Designing a minibinder for a DUF234 domain-containing protein

The binder covers a mixed surface on a DUF234 domain-containing protein: strands bearing hydrophobic side chains, alongside loops and helices offering lysines, polar groups and exposed backbone. The starting design is a three-helix minibinder of 64 residues.

Target sequence: MRNGFSAEEQTILYGVTGGIPEYLSRIYINRSMDKNIIELFFEESGRVFEDICQQYLYHPQIYTKLPFLPGNTGRWWGTDPVKKRQEEIDIMAIQDNQALLCECKWRNVPVNIEITKQLLDRGKLFHYDQIFYFLFSKTGFTKEVLEYQKQDSSLFLIPFDKICLLK

Starting binder: ESLLARAKRAFRRFSRRGDSEAAARIQRAMKIVILYETGLSPSPSEEDYEEARRIIEELIEAAR

Co-folded model of the target and the binder:
């Protein structure tokens, strides 16, 4: 969590892993957190949501259940040498030649198969022994994505409401 | 030590020795266990979870 937030803002963001939608909506209405500032954070880049997703990964009830125990996380930028295009990964974590690549989508539409396949394709830029993919979504996933993941053991789908159920 | 922790080690052993079939089998079973224990969708049935645990036990033994 960024140290640039006030103590109250940090409490709101910290509480998000234990009951996020309920706490966030209540505090958005309260003046202690300016609604315009909060809307700007959520609308500008989804950076608040990315921080929440990162906290999910290191939550005590989740961390030991990950496919491997990641060391550090960070954002990744690079150029695809074949496609000659910039690529970006919202959260990337590495440990023991294993990698976790995460995409965090804070939108009012479910994540579809095109977004899912784009994340999987970014994994081809790397040659770790194993690569796992986490998709985080505000509103969930289309039926096609839910069916696809049954056949892809490297892919995990985390809707925001599951993050909010953690204590 | 949890079954999942042992499964992660078996998975790495299979991967390092090039046993792609066993690595894929244990990875699929591990995902089922992870989904069940974390409550992620699609939630496996209790039967699928128990079968995944049995497959993991078998593959841990094969990895020794």
């Amino acid at each position: 969590m960024r140290n640039g937030f006030s103590a109250e803002e940090q409490t709101i963001l910290y509480g998000v892993t234990g009951g996020i939608p309920e706490y966030l909506s209540r505090i958005y209405i309260n003046r202690s957190m300016d609604k315009n500032i909060i809307e700007l954070f959520f609308e500008e880049s989804g950076r608040v949501f990315e921080d929440i997703c990162q906290q999910y990964l290191y939550h005590p009830q989740i961390y030991t259940k990950l496919p491997f125990l990641p060391g550090n996380t960070g954002r990744w930028w690079g150029t695809d040498p074949v496609k000659k295009r910039q690529e970006e990964i919202d959260i990337m974590a590495i440990q023991d030649n294993q990698a976790l690549l995460c995409e965090c989508k804070w939108r009012n539409v479910p994540v579809n198969i095109e977004i899912t396949k784009q994340l999987l394709d970014r994994g081809k830029l790397f040659h770790y022994d194993q690569i796992f993919y986490f998709l985080f979504s505000k509103t969930g996933f289309t039926k096609e994505v839910l069916e696809y993941q049954k056949q892809d053991s490297s892919l995990f789908l985390i809707p925001f409401d599951k993050i909010c159920l953690l204590k | 030590e949890s079954l999942l922790a042992r499964a992660k080690r078996a998975f790495r052993r299979f991967s390092r020795r090039g046993d792609s079939e066993a690595a894929a089998r244990i990875q699929r079973a591990m995902k089922i266990v992870i989904l069940y224990e974390t409550g992620l969708s699609p939630s496996p049935s209790e039967e699928d979870y128990e079968e995944a645990r049995r497959i993991i036990e078998e593959l841990i033994e094969a990895a020794r």

All structures and outcomes here are computed, and none has been confirmed by experiment. Each candidate makes changes to the baseline, meaning the best binder so far.

1. Problem: Binder Met30 grazes target Pro67, and Glu37, also in helix 2, forms a salt bridge with target Lys65. What do M30R and E37G do? Solution: Predicted affinity is much lower, with no reliable binding arrangement. Losing the charge pair may contribute, but the two effects cannot be separated.

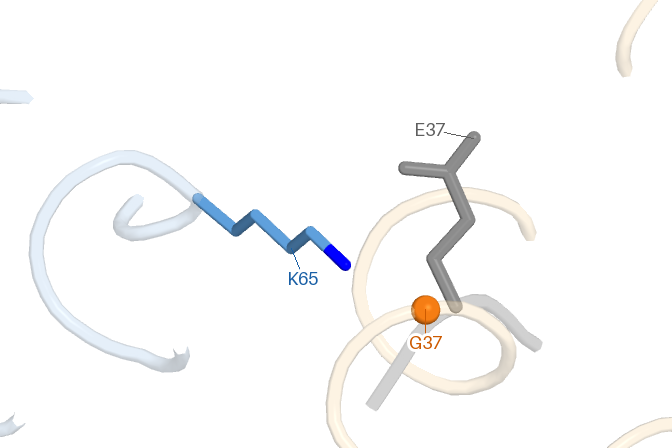
E37G beside target Lys65, with the old side chain gray, the new residue orange and target residues blue. Dashes in these pictures mark polar contacts in a single prediction; the discussion ignores those that don't recur across predictions.

2. Problem: In helix 2, Gln27 rests against target Phe132 and hydrogen-bonds to target Ser153; Ile60 in helix 3 has no lasting contact. How do Q27G and I60V fare? Solution: The pair is predicted to be very damaging. The binder's placement becomes uncertain, so contacts cannot explain why.

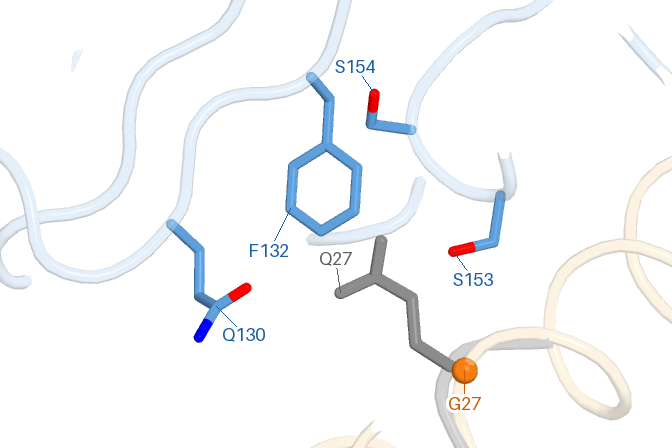
Q27G near target Phe132 and Ser153.

3. Problem: Lys8 in helix 1 touches target Pro67 and hydrogen-bonds to the target backbone at Thr64 and Leu66. What if K8N accompanies E37G, which removes the salt bridge? Solution: Predicted affinity is lower. No dependable pose emerges to show what the shorter asparagine reaches.

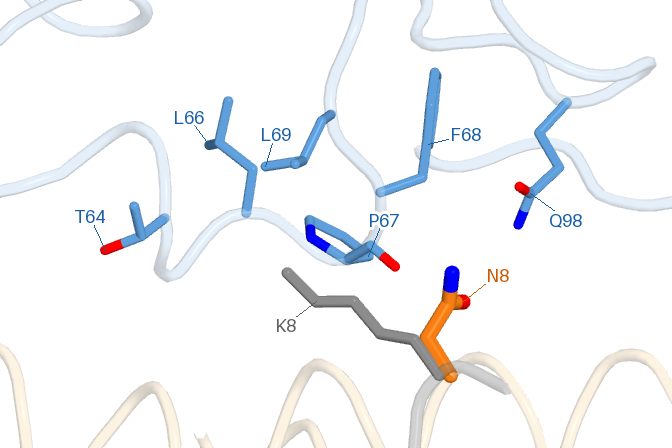
K8N overlaid on the baseline pose near target Thr64, Leu66 and Pro67.

4. Problem: Arg12 in helix 1 brushes target Gln98, while Ile34 in helix 2 sits against target Lys65, Pro67 and Phe156. What follows from R12Y and I34L? Solution: Together they are predicted to be very harmful, leaving the interface unresolved. Leucine's different branching may fit this patch poorly, though tyrosine could also be responsible.

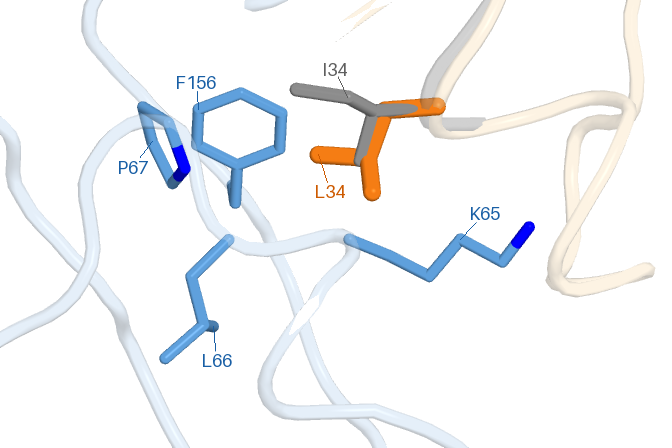
I34L overlaid on the baseline pose near target Pro67 and Phe156.

5. Problem: Binder Lys8 bonds to target backbone, Glu37 pairs with target Lys65, and loop residue Pro42 meets target Gln149 and Lys150. What about K8Q, E37R and P42K? Solution: Predicted affinity is far lower, without a clear pose. Repulsion between the new arginine and target Lys65 is one possible cause.

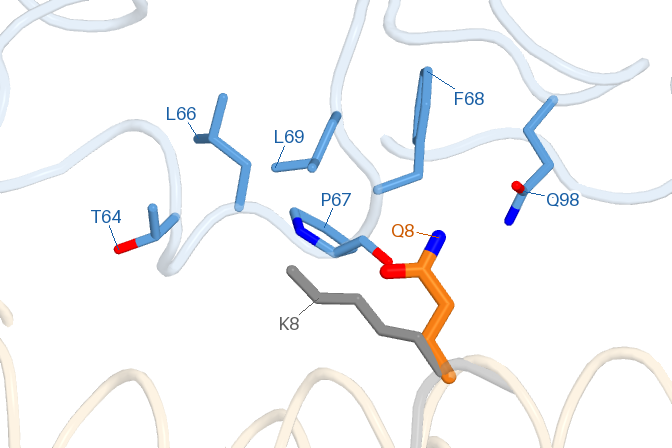
K8Q overlaid on the baseline pose near target Thr64, Leu66 and Pro67.

6. Problem: In helix 2, Glu21 makes no regular contact, while Gln27 meets target Phe132 and Ser153. What do E21A and Q27L bring? Solution: They are predicted to be highly damaging. Placement is uncertain, but a branched, nonpolar leucine might sit awkwardly beside the target serine.

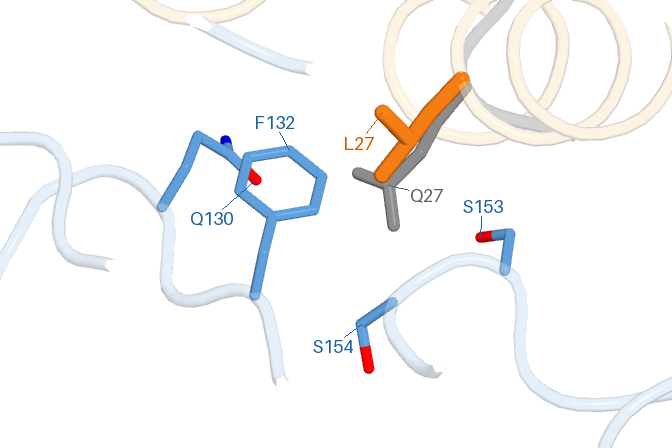
Q27L overlaid on the baseline pose near target Phe132 and Ser153.

7. Problem: Binder Glu37 and Thr38 both touch target Lys65, and the threonine also meets target Ile62. How do E37D and T38E compare? Solution: Predicted affinity is much lower, and no trustworthy complex forms. A carboxylate beside hydrophobic Ile62 could be costly.

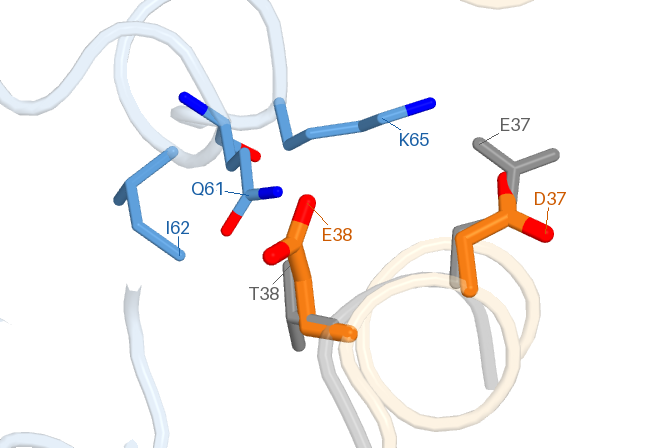
T38E and E37D overlaid on the baseline pose near target Ile62 and Lys65.

8. Problem: Lys31 in helix 2 hydrogen-bonds to the target backbone at Gln149, Asp152 and Leu155. Binder Lys8 also bonds to target backbone, and loop Gly39 to target Lys162. What happens with K8H, K31N and G39Q? Solution: The set is predicted to be severely harmful, with no settled pose. Plausibly, asparagine at 31 lacks the reach and charge to engage those backbone carbonyls.

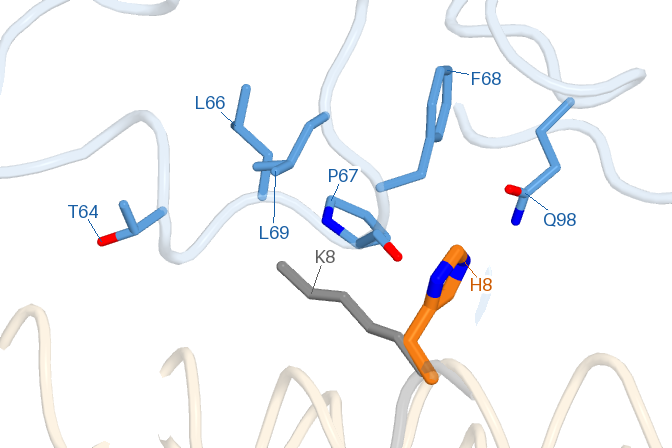
K8H overlaid on the baseline pose near target Thr64, Leu66 and Pro67.

9. Problem: Leu4 in helix 1 touches target Lys65, Arg28 in helix 2 touches target Ser153, and loop Leu40 lies against target Ile158 and Lys162. What do L4Q, R28H and L40D do? Solution: Predicted affinity is far lower. The interface is unresolved, though aspartate probably suits the nonpolar Ile158 surface poorly.

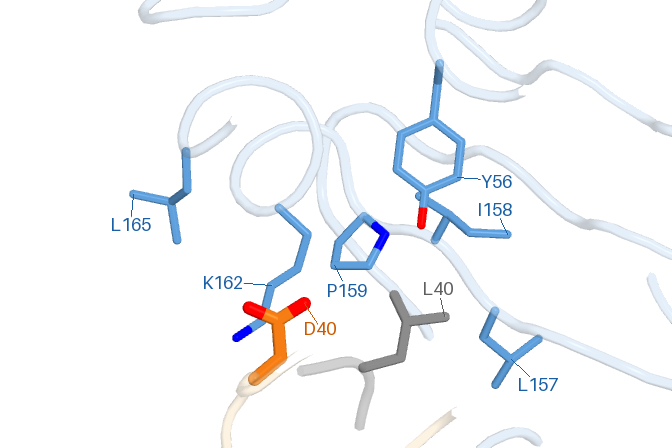
L40D overlaid on the baseline pose near target Ile158 and Lys162.

10. Problem: Binder Glu37 pairs with target Lys65, and Leu40 covers target Ile158. How do E37K and L40F fare? Solution: The combination is predicted to be harmful and gives no reliable placement. Charge reversal, the bulkier ring or both may be responsible.

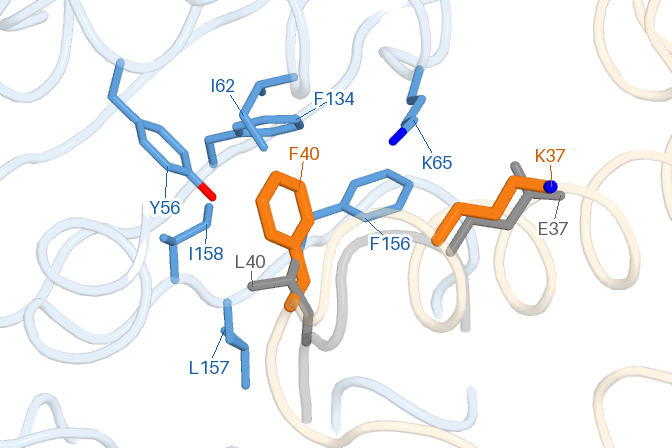
L40F and E37K with target Tyr56, Lys65 and Ile158.

11. Problem: Binder Lys8 bonds to target backbone, Gln27 to target Ser153, and Glu37 pairs with target Lys65. What results from combining K8N, Q27G and E37G? Solution: Predicted affinity is much higher, and this candidate replaces the starting design as baseline. Asn8 hydrogen-bonds to target Gln98 and the Pro67 backbone, while both glycines only skim the target. Binder Arg12 gains a salt bridge to target Asp129 and a bond to the Asp96 backbone; binder Pro42 loses its contacts. Only Q27G separates this from candidate 3, yet it also appears in candidate 2, so its value seems to depend on context. Trimming these side chains together may let the binder settle differently.

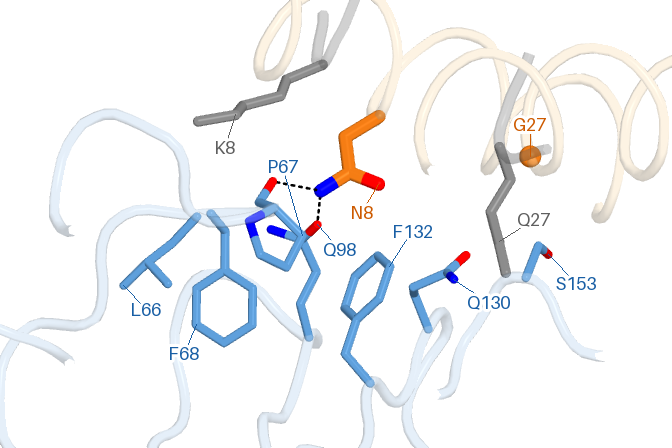
K8N and Q27G with target Pro67, Gln98, Phe132 and Ser153.

12. Problem: Arg16 in helix 1 now forms a salt bridge with target Asp129, Met30 grazes target Phe132, and Leu40 meets target Ile158 and Lys162. What about R16H, M30I and L40V? Solution: They are predicted to be very damaging, with no clear pose. Losing the charge pair or shortening the hydrophobic side chain at 40 could explain it.

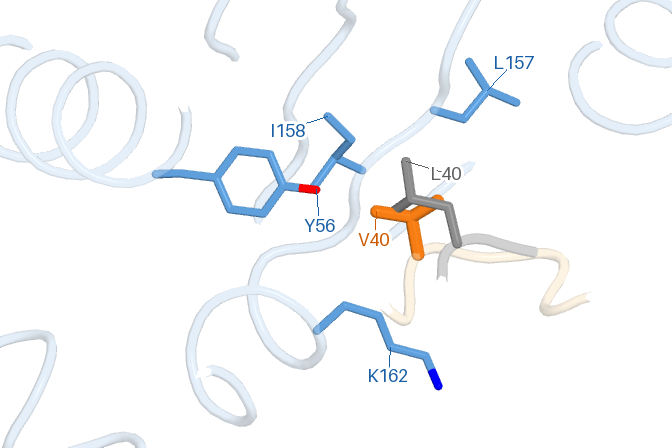
L40V near target Ile158 and Lys162.

13. Problem: Binder Arg28 brushes target Ser153, and Ile34 rests on target Pro67 and Phe156. What do R28K and I34M do? Solution: Predicted affinity is much lower. Both positions keep their partners; binder Thr38 loses target Ile62, and the binder's Tyr36 backbone bonds to target Lys65. These shifts do not readily explain the drop, though flexible methionine may fit less snugly.

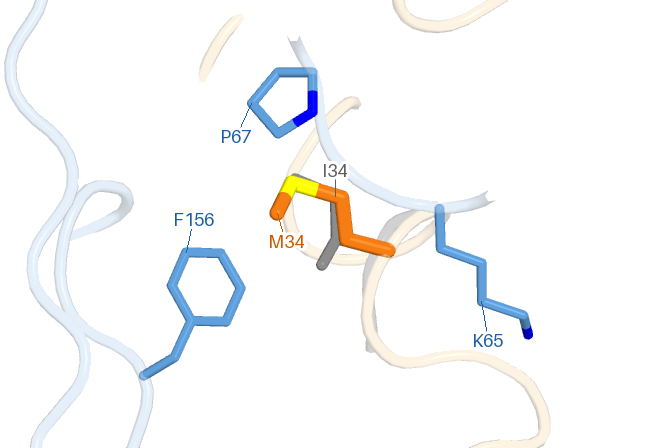
I34M with target Lys65, Pro67 and Phe156.

14. Problem: Binder Ile34 covers target Pro67 and Phe156, and Thr38 meets target Ile62 and Lys65. How do I34V and T38H compare? Solution: The pair is predicted to be strongly harmful, leaving placement uncertain. Valine may underfill its site, or histidine may crowd its neighbors.

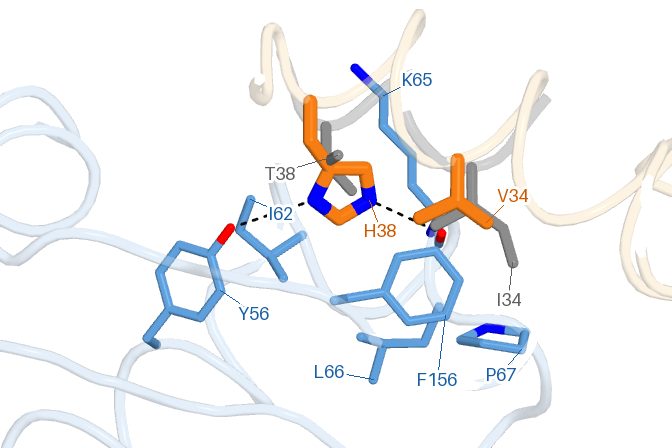
T38H and I34V with target Ile62, Lys65, Pro67 and Phe156.

15. Problem: Binder Met30 lightly touches target Phe132, while Phe14 in helix 1 and loop Ser45 lack persistent contacts. What follows from F14L, M30R and S45T? Solution: The set is predicted to be advantageous and joins the baseline. Arg30 lies against target Phe132 and hydrogen-bonds to target Gln130, which binder Arg12 now touches too. Leu14 and Thr45 stay off the interface, and the Tyr36 and Thr38 shifts of candidate 13 recur. Arginine's long stem and polar tip plausibly suit a ring beside an amide, but M30R is not tested alone, and candidate 1 suggests that context matters.

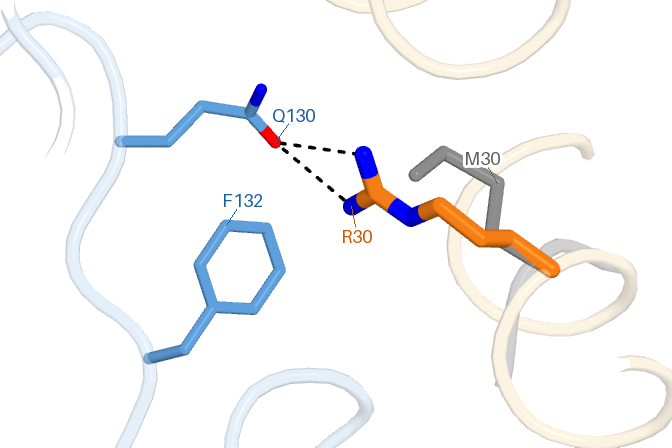
M30R with target Gln130 and Phe132.

16. Problem: Neither loop Pro44 nor Ile60 in helix 3 contacts the target consistently. What do P44I and I60V bring? Solution: They are predicted to be helpful, and both are kept. Neither new residue makes steady contact. Binder Thr38 regains target Ile62, while Leu4 loses target Lys65 and Arg12 loses target Asp96. The contacts offer no clear explanation; an indirect effect on binder shape is possible.

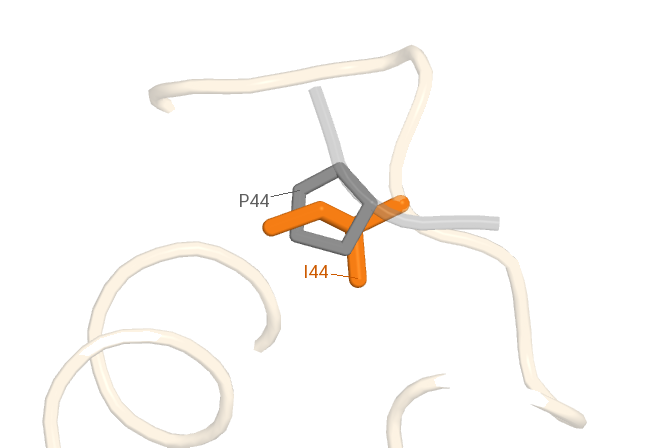
P44I, with no target residue close enough to draw.

Candidate 16 is the best overall, with predicted affinity far higher than the starting design's and a confidently modelled interface. It carries K8N, F14L, Q27G, M30R, E37G, P44I, S45T and I60V.

Final binder: ESLLARANRAFRRLSRRGDSEAAARIGRARKIVILYGTGLSPSITEEDYEEARRIIEELVEAAR

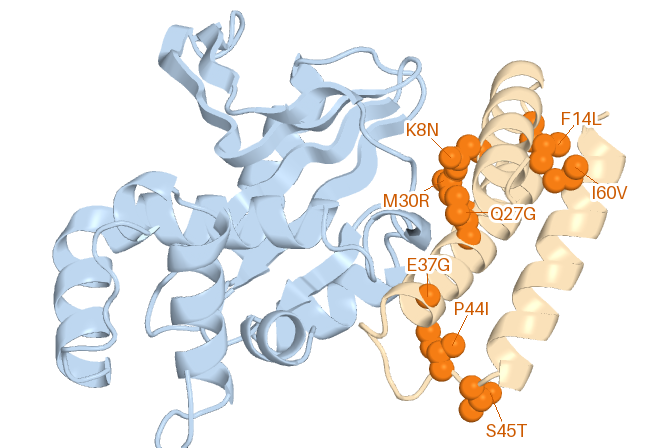
The final complex, with the target pale blue, the binder pale orange and side chains that differ from the start as orange spheres.

The predictions favor a hydrophobic center: binder Ile34 on target Pro67 and Phe156, Leu35 on target Phe156, compact Thr38 against target Ile62 and Lys65, and Leu40 on target Ile158 and Lys162. Around it, they favor polar groups of suitable reach: Lys31 for the target backbone at Gln149, Asp152 and Leu155, Asn8 for target Pro67 and Gln98, Arg12 for target Asp129, and Arg30 for target Gln130 and Phe132. Glycines at binder positions 27 and 37 are favored when combined with each other and Asn8.

The predictions argue against reshaping Ile34 or Leu40, enlarging Thr38, shortening Lys31 or placing a positive charge at 37, although each warning rests on candidates with several changes. They also show that a change from an unfavorable combination can belong in a favorable one.